The starting design was a 92-residue minibinder set against an MmcQ/YjbR family DNA-binding protein from Rhizobium. All structures and outcomes described here were computed, and none was measured in an experiment.

Target sequence: MTDEDLISLALCLPEAAENSHFGTRDFRVRGKIFMTLPGPDFCVVKLTPDQQQMALATMPGDIMAVPGGWGLKGFARLFHHDADHETIRSLVQRAWRNVAPKSMALPEGSAPCRLRRSAANRPHNPRNRRARHHSR

Starting binder sequence: QYKFKDDNGEEVSLDEFLFMLAQAFPGDPAAAVREFRRRVPGESISREHKRKIVRYFEEYLRSMEEQGYPPEAIREFKRELRKLKRFFFFSQ

This is the structural model for those sequences.
Amino acid sequence: MTDEDLISLALCLPEAAENSHFGTRDFRVRGKIFMTLPGPDFCVVKLTPDQQQMALATMPGDIMAVPGGWGLKGFARLFHHDADHETIRSLVQRAWRNVAPKSMALPEGSAPCRLRRSAANRPHNPRNRRARHHSR
Amino acid sequence: QYKFKDDNGEEVSLDEFLFMLAQAFPGDPAAAVREFRRRVPGESISREHKRKIVRYFEEYLRSMEEQGYPPEAIREFKRELRKLKRFFFFSQ
């Protein structure tokens, strides 16, 4: 799954919005992060610890725990370029579900999603020299 | 208390700020420690928060060791963590 497809998938979720931190793209619902895109090699999804353990057991090589205390809370790196597309969709939807209010429904989360307008209207050009600059 | 903020100026918790910072440097964890020290004034952070921040980075280091990060990456992270501790507790 390309980064563009992943971003579209995330932004199709109800009230999902793109933001950033230190030049790293993130995806939030009601101000809470459910997914980040730190680089082209993987994204990070907010799973529960039980969901993370299941994913680590069933899809070795596609997922790993985030280092540190956040990995213990269920955050996981997902190598979305090579992983199965239905698996990626399921995990991104679960991450959104873990963060979103329970009253917020997920009406069409299994269908392929077209590019959504909310991210396209915001320029992503960073003006700072921090983490988004060259890796040096 | 010092207010941690994201790129849009929205207030975030310390835990969220540390997560965001670590995610920005996936290939260079020591850079996350350096960037924290560069951005956040030590005198504006409570002793409790200083302790939490150090503990967070110590837990991160332990995960790097368990996950088999290269020895030079671990050494550089340890070096930057020592600098952060000095910044927090010696330059006060």
């Amino acid at each position: 799954m390309t980064d563009e497809d992943l971003i579209s998938l995330a932004l199709c979720l109800p009230e999902a919005a793109e933001n950033s931190h230190f030049g790293t793209r993130d995806f939030r619902v009601r101000g809470k992060i459910f997914m980040t895109l730190p680089g082209p090699d993987f994204c990070v999804v907010k799973l529960t610890p039980d969901q993370q353990q299941m994913a680590l057991a069933t899809m070795p090589g596609d997922i790993m725990a985030v280092p540190g205390g956040w990995g213990l809370k269920g955050f996981a790196r997902l190598f979305h370029h090579d992983a199965d597309h239905e698996t990626i969709r399921s995990l991104v939807q679960r991450a959104w579900r873990n963060v979103a209010p329970k009253s917020m429904a997920l009406p069409e989360g299994s269908a392929p999603c077209r590019l959504r307008r909310s991210a396209a209207n915001r320029p992503h050009n960073p003006r700072n020299r921090r983490a988004r600059h060259h890796s040096r | 208390q010092y207010k941690f903020k994201d790129d849009n100026g929205e207030e975030v918790s310390l835990d969220e700020f540390l997560f965001m910072l670590a995610q920005a440097f996936p290939g260079d964890p020591a850079a996350a420690v350096r960037e924290f020290r560069r951005r956040v004034p030590g005198e504006s952070i409570s002793r409790e928060h200083k302790r939490k921040i150090v503990r967070y980075f110590e837990e991160y280091l332990r995960s790097m060791e368990e996950q088999g990060y290269p020895p030079e990456a671990i050494r550089e992270f340890k070096r930057e963590l020592r600098k952060l501790k000095r910044f927090f507790f010696f330059s006060q």

The binder laid its first helix across the target. Its F17, M20, L21 and A24 gathered around target F22, joined by R39 from helix 2, while its F19 rested against target T36, V44, W70 and F75. From helix 3, Y56 met target W70, and Y60 and S63 met target P67. In the loop before helix 1, D6 formed a salt bridge with target R28, and D7 and N8 made hydrogen bonds along target N19 to G23.

Each step made one or more replacements in the template, the best binder up to that point, and was compared with it.

## Step 1: P26Q + R39N

Binder P26, in the loop after helix 1, lay against target F42, and R39 lay against target F22. With P26Q + R39N, the binder was predicted to bind more weakly, and it could not be placed reliably on the target. Both replacements put a polar amide beside an aromatic ring, which may have cost nonpolar contact, but their effects could not be separated.

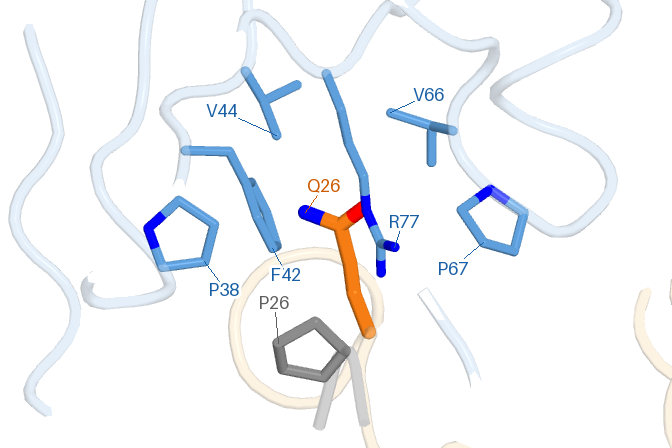
P26Q is shown near target P38, F42 and P67, with the old side chain in gray, the new one in orange and target residues in blue. These views use one predicted model apiece and draw its polar contacts as dashes; only those that persist from model to model count as bonds in the text.

## Step 2: E35Q

E35Q removed a negative charge from helix 2, at a position with no lasting contact with the target. Predicted binding was essentially unchanged, and the template stayed. The glutamine also kept clear of the target, and an added contact between binder P26 and target P38 brought no evident benefit.

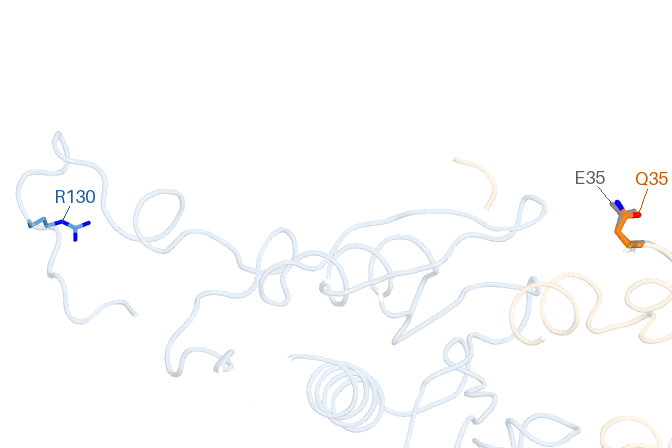
E35Q is shown with target R130.

## Step 3: Y60V

Binder Y60 rested on target P67 before Y60V exchanged its ring for a small branched side chain. The replacement was expected to reduce affinity and was dropped. No dependable binding arrangement emerged. Aromatic rings stack well against proline, and valine probably offered too little surface in their place.

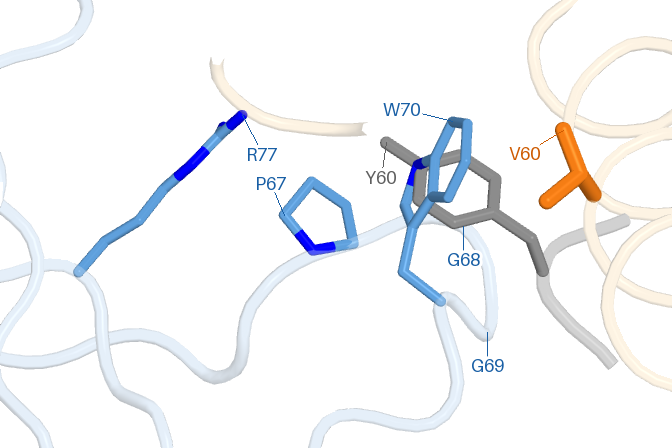
Y60V is shown with target P67, G68, G69, W70 and R77.

## Step 4: Q23D

Q23D put a shorter, charged side chain in helix 1, where glutamine had only grazed target H21, T24, T36, P38, V44 and V66. Predicted affinity was much higher, and this design became the template.

The aspartate hydrogen-bonded to target H21 and T36 and fitted against P38. Binder P26 also reached target P38, while binder D7 lost its contact with target S20 and its bond to the H21 backbone. The short carboxylate apparently sat at a good distance to accept hydrogen bonds from the histidine and threonine, turning a loose contact into an anchor.

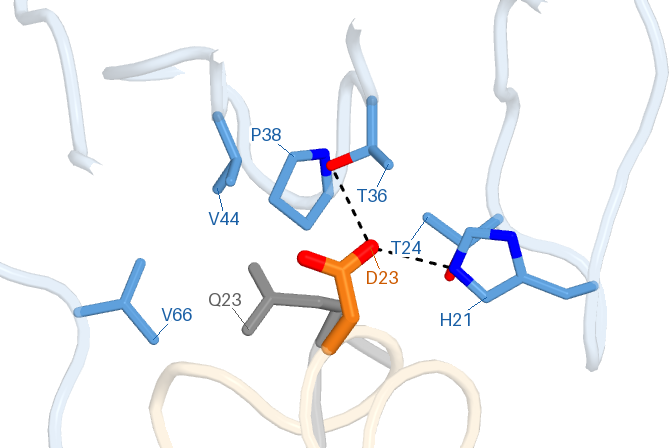
Q23D is shown among target H21, T24, T36, P38, V44 and V66.

## Step 5: D23P + Y60F

D23P + Y60F altered both the aspartate bonded to target H21 and T36 and the tyrosine lying on target P67. The pair was predicted to bind far more weakly and was set aside. Its position on the target was uncertain. Proline cannot make the aspartate's hydrogen bonds and tends to disrupt a helix, making it the likelier cause, although the loss of the tyrosine hydroxyl was never tested alone.

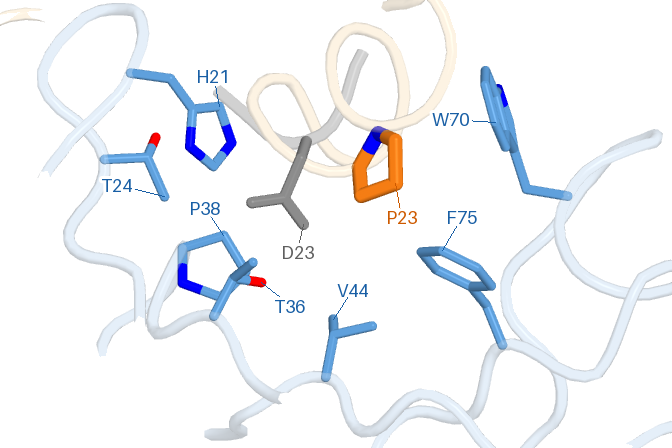
D23P is shown with target residues including H21, T36, P38 and V44.

## Step 6: Y56L

Binder Y56, in helix 3, lay against target W70. With Y56L, predicted binding was improved, and the replacement was carried forward.

The leucine itself made no persistent contact with the target. Instead, binder L18 met target W70, and binder D15 gained a hydrogen bond to W70 and a salt bridge with target K73. Removing the bulky ring may have let helix 1 settle more closely around the tryptophan.

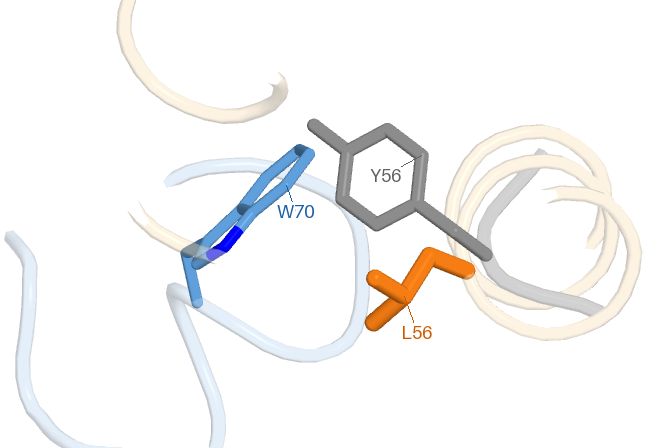
Y56L is shown with target W70.

## Step 7: E16F

E16F placed an aromatic ring in helix 1, where the glutamate had formed a salt bridge with target K32. Predicted affinity stayed about level, so E16 was retained. The phenylalanine leaned on target I33, and this nonpolar contact may have roughly repaid the lost charge pairing.

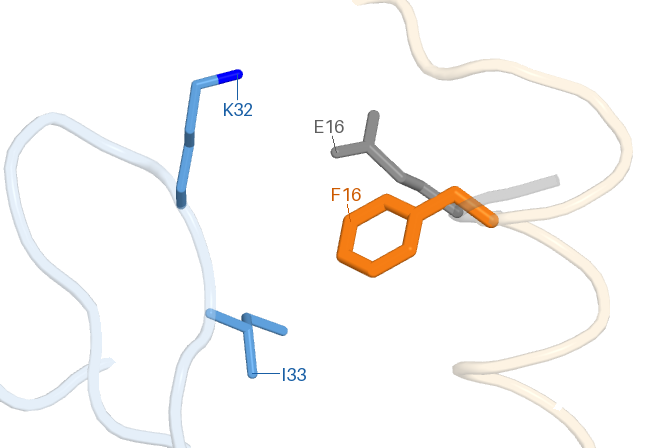
E16F is shown with target K32 and I33.

## Step 8: D23Q

D23Q returned glutamine to the position where aspartate bonded to target H21 and T36 and touched P38. Predicted binding was sharply reduced, and the template kept D23.

The glutamine still bonded to target T36 but lost H21 and P38. Binder D7 gained hydrogen bonds to target S20 and the G23 backbone, which did not make up the difference. Together with step 4, this suggested that the site favored the length and charge of aspartate over a longer, neutral amide.

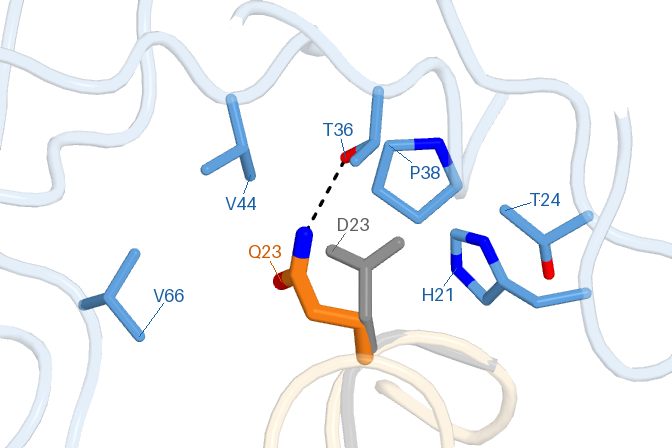
D23Q is shown with target residues including H21, T36 and P38.

## Step 9: N8K + A22L

Binder N8 hydrogen-bonded to target N19, and binder A22 touched target W70 from helix 1. N8K + A22L was predicted to bind more tightly, and both replacements entered the template.

The lysine kept the bond to target N19 and added bonds to the side chain and backbone of S20, while the leucine offered target W70 a larger nonpolar surface. Binder E16 switched its salt bridge from target K32 to K46. The salt bridge from binder D6 to target R28 disappeared, as did the contact of binder M20 with target I33. The longer reach of lysine, fuller coverage of the tryptophan, or both could explain the gain.

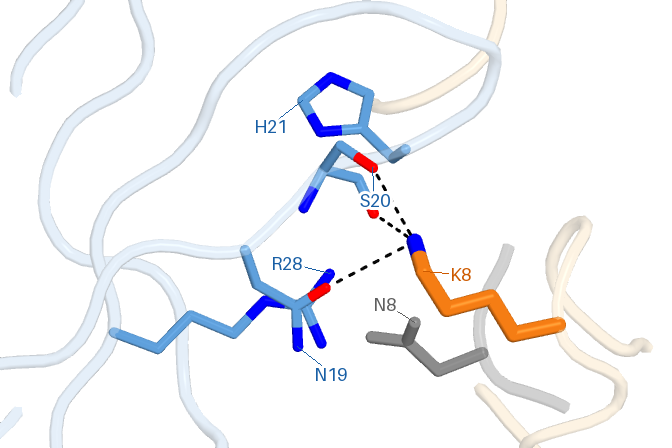
N8K is shown with target N19, S20, H21 and R28.

## Step 10: M20L

Binder M20 lay against target H21 and F22. M20L was expected to leave affinity much as it was and was not adopted. Leucine touched the same rings, suggesting that either nonpolar side chain could serve here.

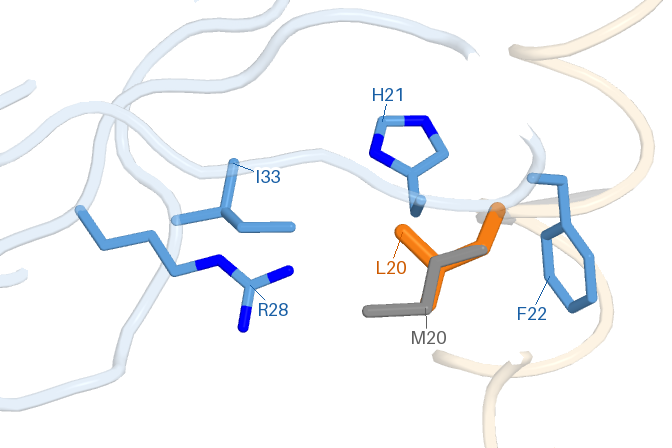
M20L is shown with target H21, F22, R28 and I33.

## Step 11: E43L + L84V

E43L + L84V changed a loop residue and a helix 4 residue, neither of which held a contact with the target. Predicted binding hardly moved, and the template was kept. The new side chains were likewise away from the interface, which probably explained the lack of effect.

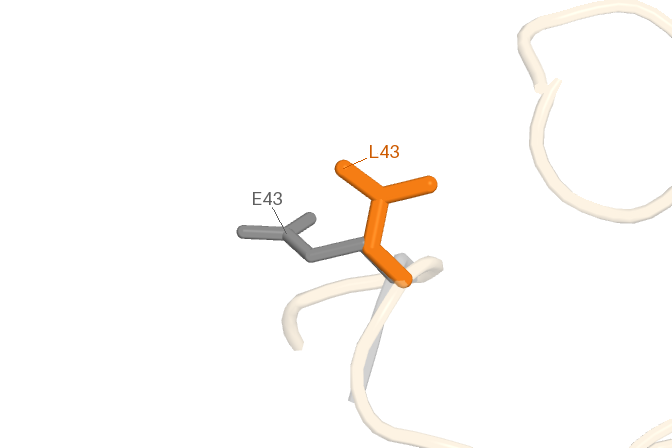
E43L is shown, with no target residue near enough to draw.

## Step 12: E48R

E48R reversed a charge in helix 3, at a position that did not engage the target. The variant was predicted to bind about as tightly as the template and was not taken up. The arginine found no target partner either, so charge at this spot seemed to matter little.

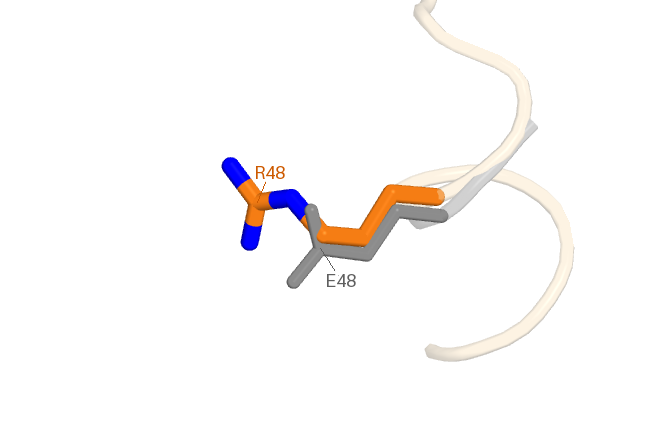
E48R is shown, with the target too distant for any of its residues to appear.

## Step 13: D7Q + A24L

Binder D7 touched target H21 and F22 and bonded to the F22 backbone, while binder A24 by now only brushed target H21, F22 and T24. D7Q + A24L was expected to reduce affinity greatly and was discarded.

The glutamine kept the aspartate's contacts and added bonds to target S20 and the G23 backbone. The leucine met target F22, and binder D23 pressed against target H21. Binder K8, however, lost its bonds to target S20. Competition for that serine or crowding near target F22 may have contributed, but the contacts did not readily explain so large a loss, and neither replacement was tested alone.

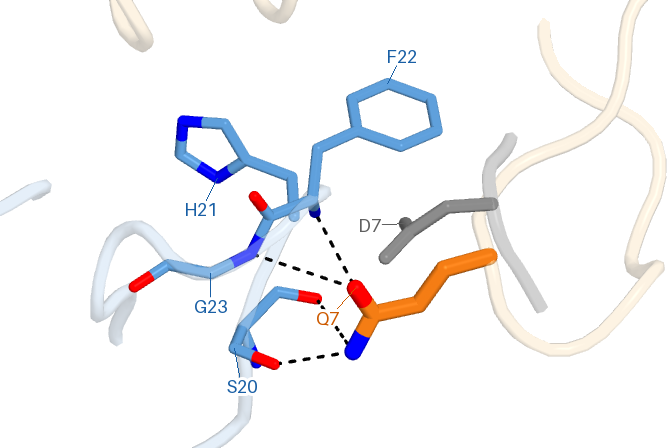
D7Q is shown with target S20, H21, F22 and G23.

## Step 14: G27A

G27A added a methyl group to a loop glycine that skimmed target R130, A131 and R132. Predicted affinity was about the same, and the glycine stayed. Alanine formed no stable contact with this stretch, which suggested that the light touch had contributed little.

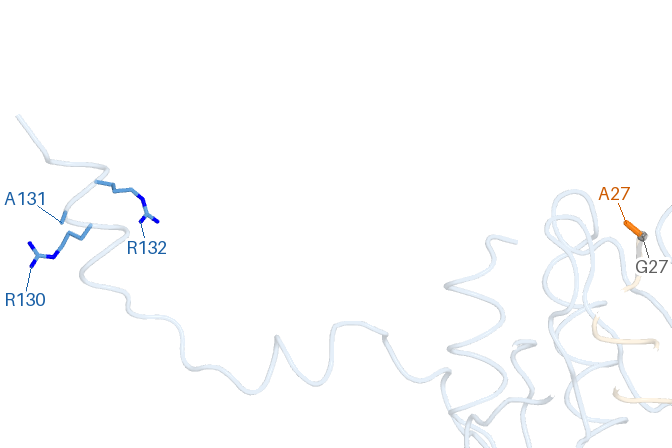
G27A is shown with target R130, A131 and R132.

## Step 15: Y60I

In this template, binder Y60 lay across target P67, G68 and W70. With Y60I, predicted affinity was lower, so the tyrosine remained.

Isoleucine touched the same target residues. Binder Y69 lost its hydrogen bond to target R77, while the backbone of binder P26 gained one, and binder D23 came against target H21. As with valine in step 3, a branched aliphatic side chain seemed a poor substitute for a broad, flat ring.

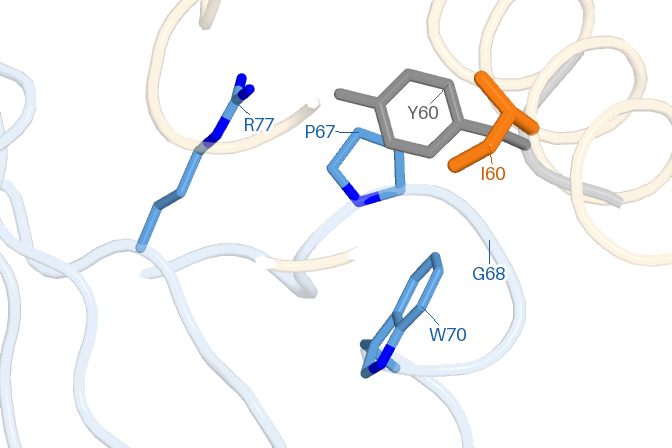
Y60I is shown with target P67, G68, W70 and R77.

## Step 16: F19V

F19V shortened the helix 1 side chain that spanned target T36, V44, W70 and F75. The binder was predicted to bind more weakly, and F19 was kept.

Valine still touched target W70 and F75 but no longer reached T36 or V44, and binder E16 lost its salt bridge with target K46. Binder D23 and L56 gained contacts with target H21 and W70, respectively, yet the smaller side chain probably left this largely nonpolar patch underfilled.

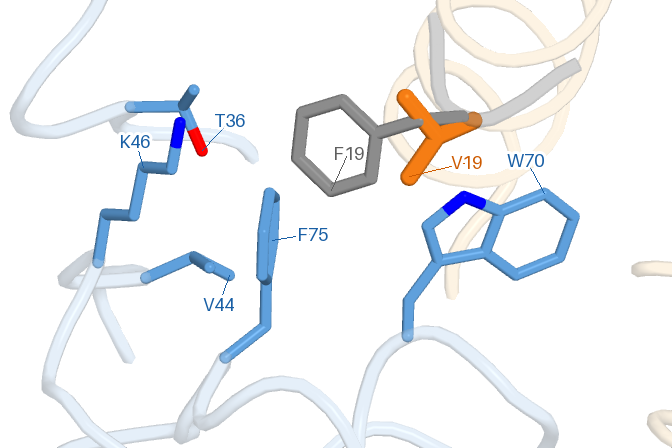
F19V is shown with target T36, V44, K46, W70 and F75.

## Step 17: L18I

Binder L18 rested against target W70, and L18I moved the branch point of its side chain. Predicted binding showed no real change, leaving the template in place. Isoleucine kept the contact, and binder L56 also reached the tryptophan. Similar size and nonpolar character were apparently enough here.

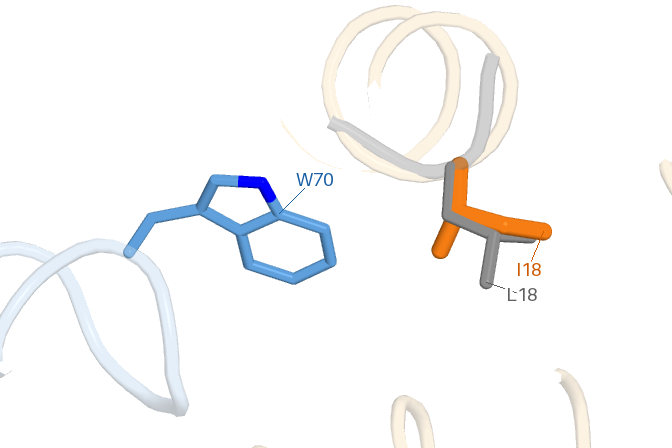
L18I is shown with target W70.

## The resulting design

The best design was the template from step 9, carrying N8K + A22L + Q23D + Y56L. It was predicted to bind much more tightly than the starting design, and its interface was modelled with confidence.

Final binder sequence: QYKFKDDKGEEVSLDEFLFMLLDAFPGDPAAAVREFRRRVPGESISREHKRKIVRLFEEYLRSMEEQGYPPEAIREFKRELRKLKRFFFFSQ

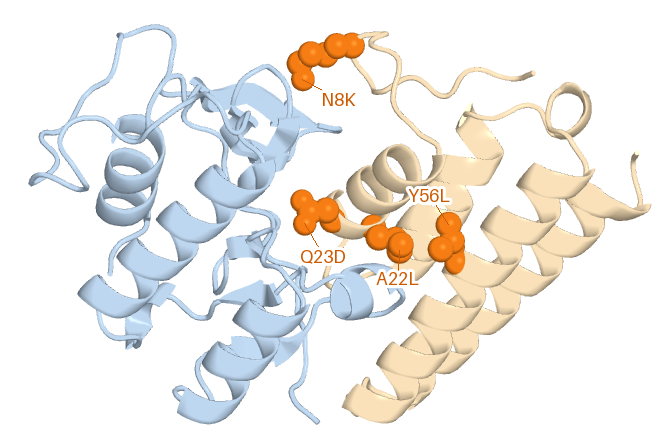
The whole final complex is shown with the target in pale blue, the binder in pale orange and the side chains that differ from the start as orange spheres.

## What the target wants from a binder

The predictions favored an interface carried by helix 1, with a short polar anchor among nonpolar side chains. The clearest preference was for aspartate at binder position 23, bonded to target H21 and T36. Aromatic rings were favored over smaller branched side chains at binder position 19, against target T36, V44, W70 and F75, and at position 60, over target P67, G68 and W70.

Around target W70, the favored design had leucines at binder positions 18, 22 and 56, with isoleucine tolerated at 18. Target F22 was covered by binder F17, M20, L21 and R39, with leucine tolerated at 20. At the edges, binder D7 and K8 bonded along target N19 to F22, and binder D15 and E16 paired with target K73 and K46. The support for K8 and L22 applied only to the two together.

The predictions argued against glutamine at binder position 23, tyrosine at 56, valine at 19, and valine or isoleucine at 60. They also disfavored P26Q + R39N, D23P + Y60F and D7Q + A24L as pairs. Replacements away from the interface made little predicted difference, and added contacts alone were no guarantee of higher predicted affinity.